The target was the minor tail protein: MSDLYSAARVEAAKAQFNWLTDDFKLAFIDVDEYTANTATDLVLDDIPSAAVIAISDALDTKSVSASGWMKAGTTIFTAPEGNIGEAVVLFKDTGDATTSTLVAYLDSEEYQSVIPNGADIYVLWHADGIIQF

The starting antibody Fv, numbered sequentially along each chain, was: VH: QVQLVQSGAEVKKPGASVKVSCKASGYDFTKEAIHWVRQAPGQGLEWMGRIVPQVGAAKYAPRLQDRVTMTRDTSTSTVYMELSSLRSEDTAVYYCAREYFRIFDYWGQGTTVTVSS VL: DVVMTQSPLSLPVTLGQPASISCKSSQSLLSSDGKNLLNWFQQRPGQSPRRLIYEASNRFSGVPDRFSGSGSGTDFTLKISRVEAEDVGVYYCMQTLKLPYTFGQGTRLEIK

Folding the sequences together gives this model.
């Protein structure tokens, strides 16, 4: 199950969150080195940086369904050191970890991952979408 | 301002253990890894391991992993490195260093450990 | 393990002249988000290492602008445009792409 960070709900309520125009990225997380607190962790800087195995490029091919599901294309981590069974954290990227708002903690059951060339990790989303407020 | 302050010099005999402390201040101690690096006299730097204080998870250099233990006390913002079964080649200055997003930005002052009979 | 190789290991320099230190890695240090995970440190005689450069080319605050870092992938360079007496010491590169983190052997800079 996805677990939304309170920081993103607050931004949405203030009209400071736009899935289509803001930049979003994934942080590939070592689950043994971070215990998420989605009520109190606000920005990327609140995640122990040692737990961040890799950061993706910006999510592309973004859309929003008629029922409000946020969608994006396949995301790639280039040759990370982590295992397939790790978690990913969705965040709104500002280029600065102290202002990049955390959006969702997605455990290994919330997405499909594959390693087609033995190195790169492809993150594949459910057809319904990634998150919904 | 971020500071890492280490415990004082130690003299030990072969076969003993040593426990070095590193007290952090000026940031949220629980969020960032502390690494341990040692430097034998006249030699370069050797990475020993690191601990993530939020969860207490540690990772060690393979050639030291059977003798080194890293722990933390969140109430005092302090990490500890314990090295057991000391040998003369463990004589070194031991440093703690903070990592922030794969950047070593602050170092402790160093702790000299001398192993001699 | 990623092997880091520095050259030269000893670098005598005349005051006011430039110095250049090479650091080479056994594999690319370019992370998936496009950053080169290479750090430079200075260790003055009798002191702990101090931070100089992160992500191959970014100076830390308080580091004089005569220090500059460059390079990408496997080949990196630290330059001092005009060496001063306070620059005497040993310079280390370090990779932070993957554990165990590894250092170059160090380059001893001396005034000749």
């Amino acid at each position: 199950m996805s677990d939304l960070y309170s920081a993103a709900r607050v931004e949405a309520a203030k009209a400071q969150f736009n899935w289509l125009t803001d930049d979003f990225k994934l942080a590939f997380i070592d689950v043994d080195e971070y215990t998420a607190n989605t009520a109190t962790d606000l920005v990327l800087d609140d995640i122990p940086s040692a737990a961040v195995i890799a950061i993706s490029d910006a999510l592309d091919t973004k859309s929003v369904s008629a029922s409000g599901w946020m969608k994006a294309g396949t995301t790639i981590f280039t040759a990370p050191e982590g295992n397939i069974g790790e978690a990913v954290v969705l965040f709104k990227d500002t280029g600065d970890a102290t202002t990049s708002t955390l959006v969702a903690y997605l455990d290994s059951e919330e997405y499909q991952s594959v390693i087609p060339n033995g190195a790169d990790i492809y993150v594949l989303w459910h057809a319904d979408g990634i998150i919904q407020f | 301002q971020v500071q890492l302050v280490q415990s004082g010099a130690e003299v030990k005999k072969p076969g003993a253990s040593v426990k070095v402390s590193c007290k952090a201040s000026g940031y949220d101690f629980t969020k960032e890894a502390i690494h341990w690096v040692r430097q034998a006299p006249g030699q370069g730097l050797e990475w020993m391991g690191r601990i993530v204080p939020q969860v207490g998870a540690a990772k060690y250099a393979p050639r030291l992993q059977d003798r080194v233990t890293m722990t933390r006390d969140t109430s005092t913002s302090t990490v500890y490195m314990e090295l057991s079964s000391l040998r003369s080649e463990d004589t070194a200055v031991y440093y703690c260093a903070r990592e922030y997003f794969r950047i070593f930005d602050y170092w402790g002052q160093g702790t000299t450990v001398t192993v001699s009979s | 393990d990623v092997v880091m190789t520095q050259s030269p290991l000893s670098l005598p320099v005349t005051l006011g002249q430039p110095a250049s230190i090479s650091c080479k890695s056994s594999q690319s240090l370019l992370s998936s988000d496009g950053k080169n995970l290479l750090n430079w440190f200075q260790q003055r005689p009798g002191q702990s290492p101090r931070r100089l450069i992160y992500e191959a080319s970014n100076r830390f605050s308080g580091v004089p602008d005569r220090f500059s870092g460059s390079g990408s992938g496997t080949d990196f360079t630290l330059k001092i445009s005009r060496v001063e007496a306070e620059d005497v010491g040993v310079y280390y590169c370090m990779q932070t792409l993957k554990l165990p983190y590894t250092f170059g052997q160090g380059t001893r800079l001396e005034i000749k």

All structures and outcomes described here were predicted by computation, not measured.

The light-chain mutation D33E, in CDR-L1, caused a large predicted loss against the starting design, which served as the baseline. Light-chain Asp33 had rested against target Ile55, whereas the mutant could not be placed reliably on the target. Glutamate keeps the charge and adds one methylene, so the difficulty may have been its extra length.

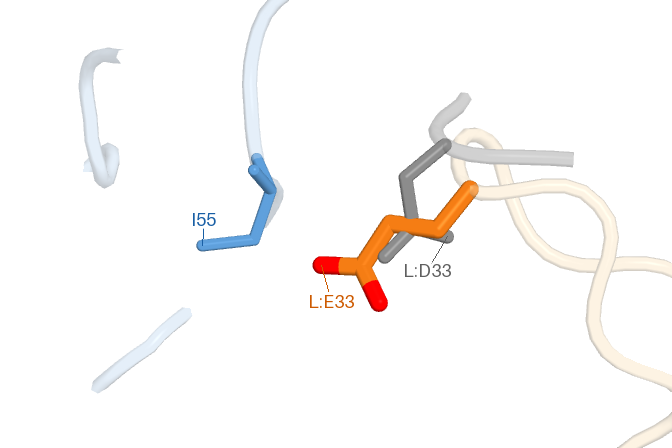
Light-chain D33E beside target Ile55, with the old side chain gray, the new one orange and target residues blue. The close-ups each come from a single predicted structure, whose polar contacts are dashed; the description keeps to bonds found in a majority of the models.

With heavy-chain Y100S and F101S and light-chain L99A, predicted affinity was far lower. In CDR-H3, heavy-chain Tyr100 had hydrogen-bonded to target Asp45, and its neighbor Phe101 had nestled among target Leu44, Ser49, Val52 and Ala97. Light-chain Leu99 had no consistent contact. The mutant had no well-defined binding mode, plausibly because serines cannot fill the space of two aromatic rings, although the three mutations were not separated.

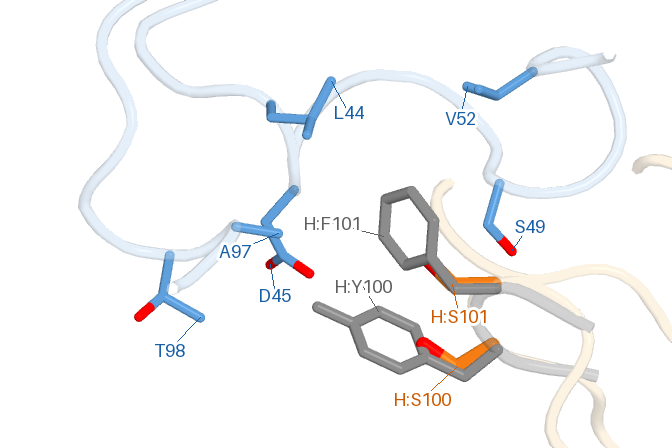
Heavy-chain Y100S and F101S, overlaid on the baseline pose, near target Leu44, Asp45, Ser49, Val52 and Ala97.

Heavy-chain Y100L, combined with light-chain D33V and K98Y, had a strongly negative predicted effect. The mutations removed the hydroxyl that bonded to target Asp45, altered the side chain beside target Ile55, and took away the lysine charge that paired with target Glu81. No dependable complex emerged to show which mattered most.

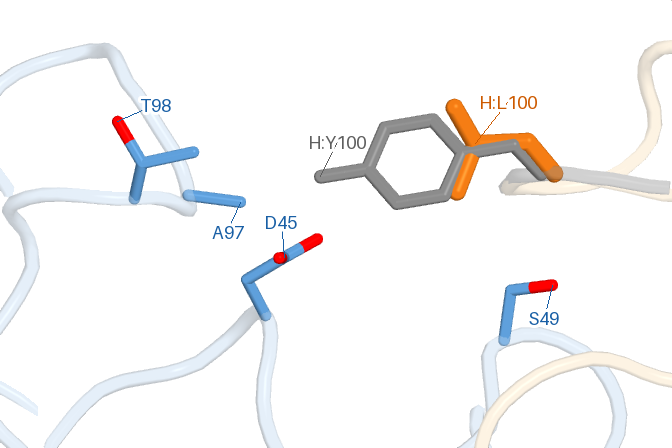
Heavy-chain Y100L with target Asp45, Ser49, Ala97 and Thr98.

Predicted affinity was lower for light-chain S32P. The serine had donated a hydrogen bond to the backbone of target Ile55 and touched target Thr78. Proline, which has no donor, kept only the Thr78 contact. Two salt bridges also disappeared, from heavy-chain Lys59 to target Glu33 and from light-chain Lys98 to target Glu81, suggesting that the disturbance spread beyond CDR-L1.

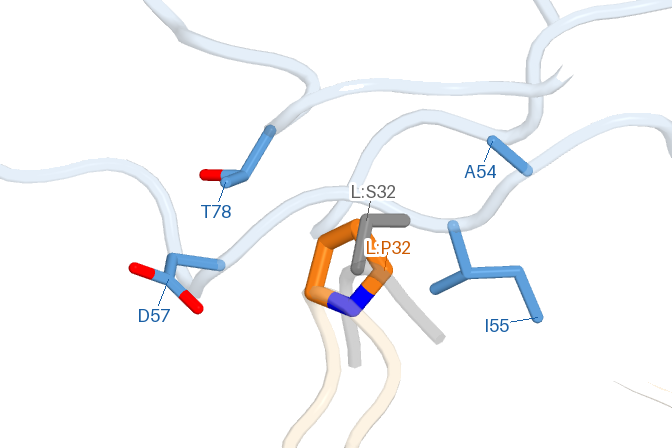
Light-chain S32P with target Ala54, Ile55, Asp57 and Thr78.

A mutant carrying heavy-chain Y100G and F101V with light-chain L97Y showed a large predicted loss. Both rings that had covered the patch around target Leu44 and Asp45 were gone, and the antibody's placement became uncertain. Light-chain Leu97 had only grazed target Glu81, so the missing rings, perhaps with added flexibility from glycine, were the likelier cause.

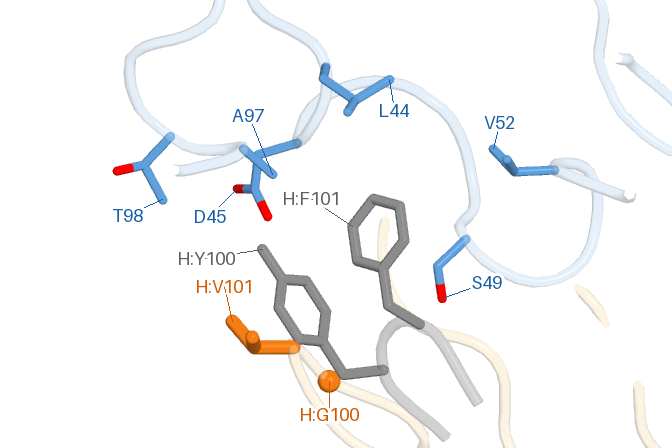
Heavy-chain Y100G and F101V, overlaid on the baseline pose, near target Leu44, Asp45, Ser49, Val52 and Ala97.

Heavy-chain E32Y and Q54H, together with light-chain L99F, left predicted affinity much lower. Heavy-chain Glu32 had sat near the like charge of target Asp45, but had also hydrogen-bonded to the side chain and backbone of target Ser49. Heavy-chain Gln54 had bonded to the backbone of target Thr35 and leaned on target Pro48. Rings may have been unable to reproduce this polar geometry, but the modelled complex was too uncertain to tell.

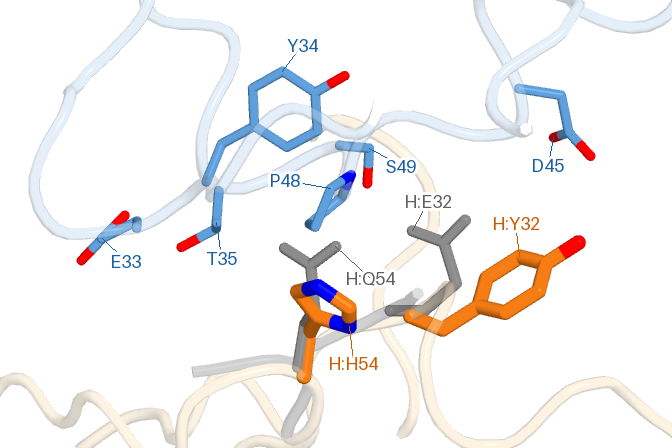
Heavy-chain E32Y and Q54H, superimposed on the baseline pose, with target Thr35, Asp45, Pro48 and Ser49.

The predicted effect of heavy-chain V52M and R102I plus light-chain L97Y was strongly negative. Heavy-chain Val52 had fitted against target Glu33 and Pro48, and heavy-chain Arg102 had hydrogen-bonded to the backbone of target Ile53. Methionine needs more room than valine, and an isoleucine side chain cannot donate a hydrogen bond. Either could help explain why no clear binding mode remained.

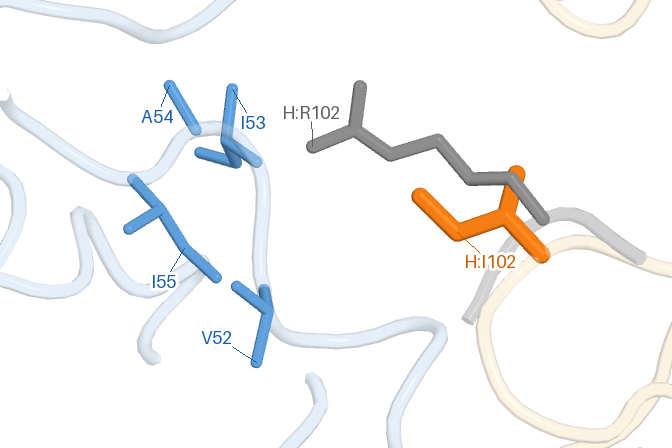
Heavy-chain R102I, superimposed on the baseline pose, beside target Val52, Ile53, Ala54 and Ile55.

Combining heavy-chain A33W and V55L with light-chain D33L brought a large predicted loss. Heavy-chain Ala33 had just reached target Ala50, heavy-chain Val55 had lain against target Glu33, and light-chain Asp33 had met target Ile55. All three replacements added hydrophobic bulk, so crowding was a reasonable inference, though there was no reliable structure to confirm it.

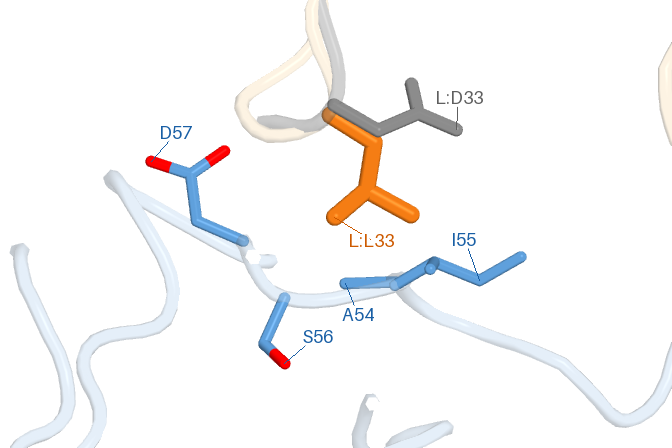
Light-chain D33L, overlaid on the baseline pose, beside target Ala54, Ile55, Ser56 and Asp57.

For heavy-chain Y100T alone, predicted affinity was far lower. Tyrosine had both pressed against target Asp45 and hydrogen-bonded to it, while the threonine mutant found no convincing position on the target. Threonine also has a hydroxyl, but holds it close to the backbone. The site therefore appeared to need tyrosine's reach and ring surface, in keeping with the earlier mutants bearing serine, leucine or glycine there.

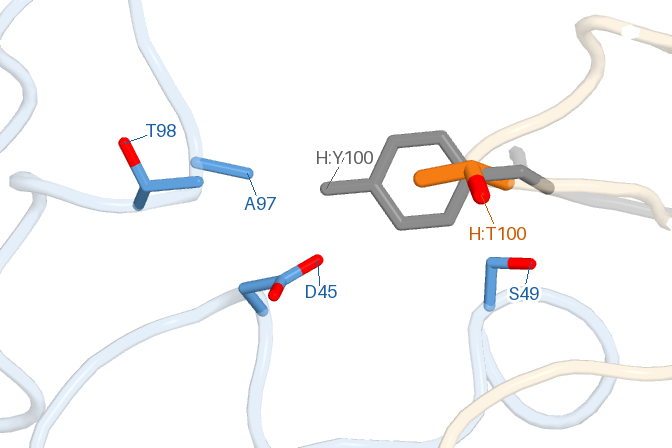
Heavy-chain Y100T with target Asp45, Ser49, Ala97 and Thr98.

Light-chain K98H, in CDR-L3, gave a predicted loss. Lysine had formed a salt bridge with target Glu81, and with histidine the arrangement of the complex was uncertain. Being shorter and mostly uncharged at neutral pH, histidine was probably a poorer partner for the carboxylate.

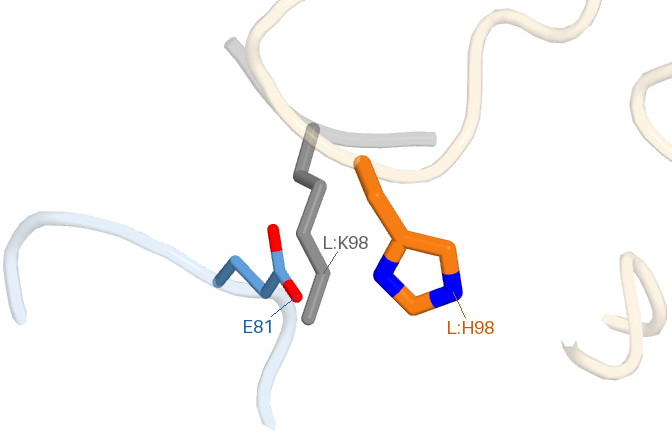
Light-chain K98H beside target Glu81.

In CDR-H2, heavy-chain R50L had a strongly negative predicted effect. Arginine had made a salt bridge to target Glu33, part of an acidic loop that also holds Asp30 and Asp32. Leucine offers that loop neither charge nor side-chain hydrogen bonds, which may be why the mutant could not be positioned with confidence.

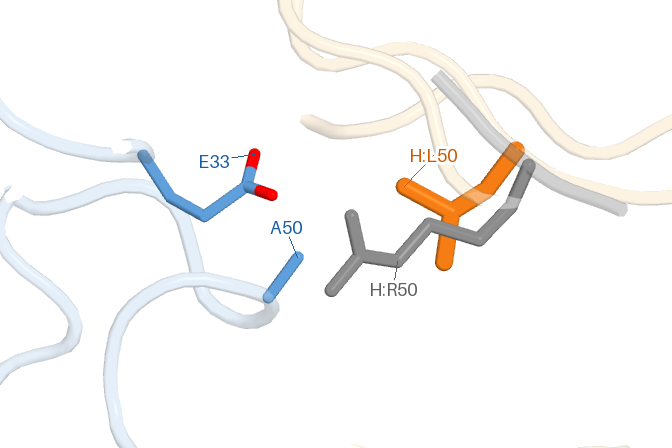
Heavy-chain R50L with target Glu33 and Ala50.

Heavy-chain K59N produced a predicted gain and became the baseline. Lysine had formed salt bridges with target Asp30 and Glu33, whereas asparagine made no lasting contact, and the bridge from heavy-chain Arg50 to target Glu33 vanished too. In exchange, heavy-chain Lys31 gained contact with target Pro48 and a backbone-to-backbone hydrogen bond with target Ser49. Heavy-chain Val52 traded target Pro48 for Ala50, and heavy-chain Glu32 was no longer close to target Asp45. The local contacts did not explain the gain, which may have come from this wider resettling.

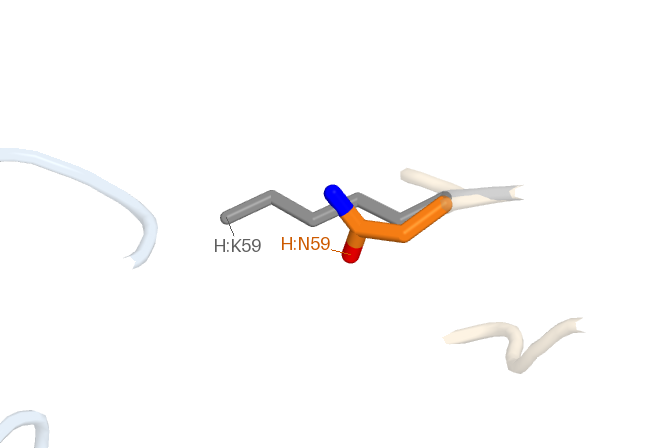
Heavy-chain K59N, with the previous antibody laid onto the new pose and no target residue near enough to draw.

On that baseline, heavy-chain V55T led to higher predicted affinity and was carried forward. Valine had simply rested against target Glu33. Threonine kept that contact and added a hydrogen bond to the same residue. The two side chains are nearly identical in shape, so the benefit probably came from offering the acidic loop a hydroxyl without demanding more room.

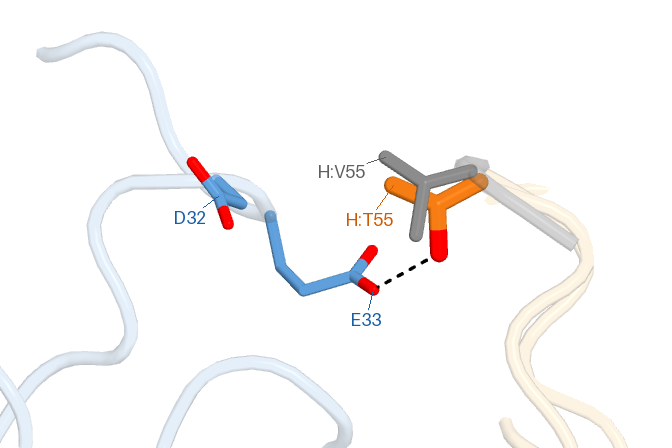
Heavy-chain V55T beside target Asp32 and Glu33.

The heavy-chain mutations N59K, F101W and I103R together had a positive predicted effect, and this mutant became the baseline. The restored Lys59 again bridged to target Asp30 and Glu33. Heavy-chain Trp101 retained phenylalanine's contacts with target Leu44, Ser49, Val52 and Ala97, including the bond from its backbone to Ser49, and added a hydrogen bond to target Asp45, as an indole NH can. Heavy-chain Arg103 had no consistent partner, although its charge may have suited the acidic target.

Elsewhere, heavy-chain Arg50 regained its bridge to target Glu33, and heavy-chain Glu32 again lay near target Asp45. Heavy-chain Lys31 formed a salt bridge with target Asp46 while giving up contacts with target Asp45, Pro48 and Ser49. With so much changing at once, no single mutation could be credited.

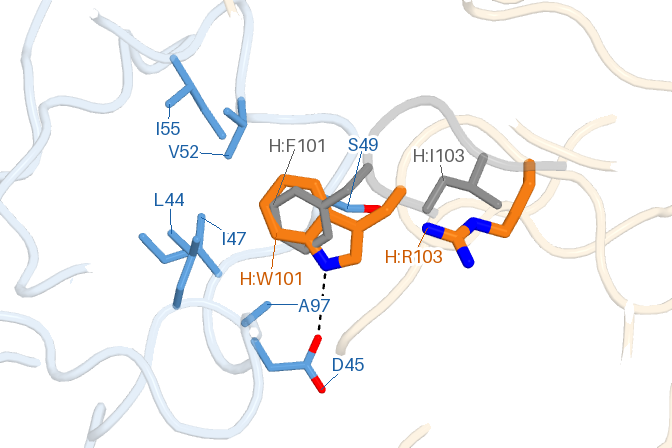
Heavy-chain F101W and I103R, shown with target Leu44, Asp45, Ser49, Val52 and Ala97.

Adding heavy-chain T30V, V52L and Y100D resulted in a large predicted loss. In the baseline, heavy-chain Thr30 had brushed target Pro48, heavy-chain Val52 had touched target Glu33 and Pro48, and heavy-chain Tyr100 had bonded to target Asp45. The mutant had no trustworthy placement. Aspartate removed the ring and would have brought a like charge toward Asp45, a plausible cause, though the other two mutations may have contributed.

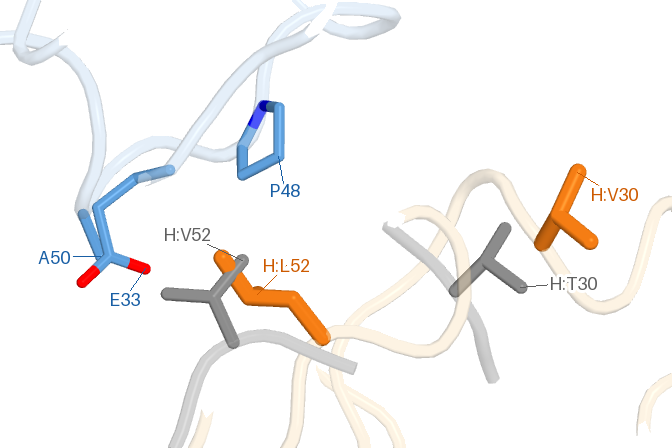
Heavy-chain T30V and V52L with target Glu33, Pro48 and Ala50.

The best design overall carried heavy-chain V55T, F101W and I103R, with heavy-chain position 59 back at lysine and the light chain unchanged. Its interface was modelled with confidence, and its predicted affinity was far higher than that of the starting design. Its sequence was: VH: QVQLVQSGAEVKKPGASVKVSCKASGYDFTKEAIHWVRQAPGQGLEWMGRIVPQTGAAKYAPRLQDRVTMTRDTSTSTVYMELSSLRSEDTAVYYCAREYWRRFDYWGQGTTVTVSS VL: DVVMTQSPLSLPVTLGQPASISCKSSQSLLSSDGKNLLNWFQQRPGQSPRRLIYEASNRFSGVPDRFSGSGSGTDFTLKISRVEAEDVGVYYCMQTLKLPYTFGQGTRLEIK

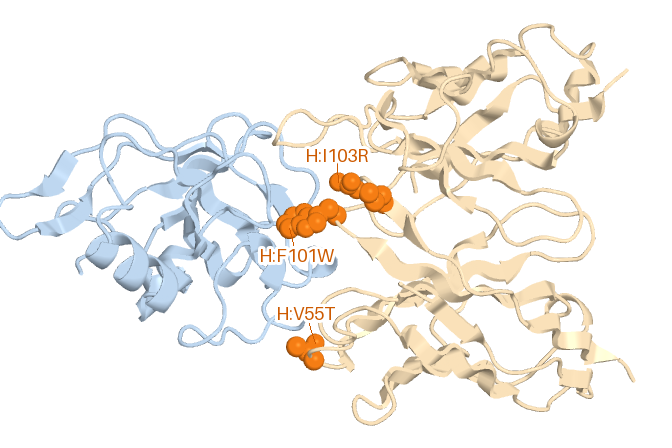
The whole final complex, with the target pale blue, the antibody pale orange and the side chains that differ from the start as orange spheres.

Taken together, the predictions favored two large aromatic residues in CDR-H3: tyrosine at heavy-chain position 100, reaching target Asp45, and a ring at 101, covering target Leu44, Val52 and Ala97. In the best design that ring was tryptophan, which also bonded to Asp45. Opposite the acidic loop from target Asp30 to Glu33, they favored arginine at heavy-chain position 50 and a small hydrogen-bond donor at 55, where threonine ultimately bonded to the backbone of target Asp32. Heavy-chain Lys59 also paired with this loop, but its salt bridges had been dispensable in an earlier baseline.

Along the target strand from Ile53 to Ile55, the preferred designs kept heavy-chain Arg102 and light-chain Ser32 as donors to the backbone, with the short light-chain Asp33 alongside. Lysine was preferred to histidine at light-chain position 98, although in the final complex the salt bridge to target Glu81 came from heavy-chain Arg102. The predictions argued against shrinking the aromatic pair, replacing heavy-chain Arg50 with a hydrophobic residue, lengthening light-chain Asp33 or putting proline at light-chain position 32. They tended to favor mutants that preserved the existing fit while offering new hydrogen-bond donors to this acidic surface.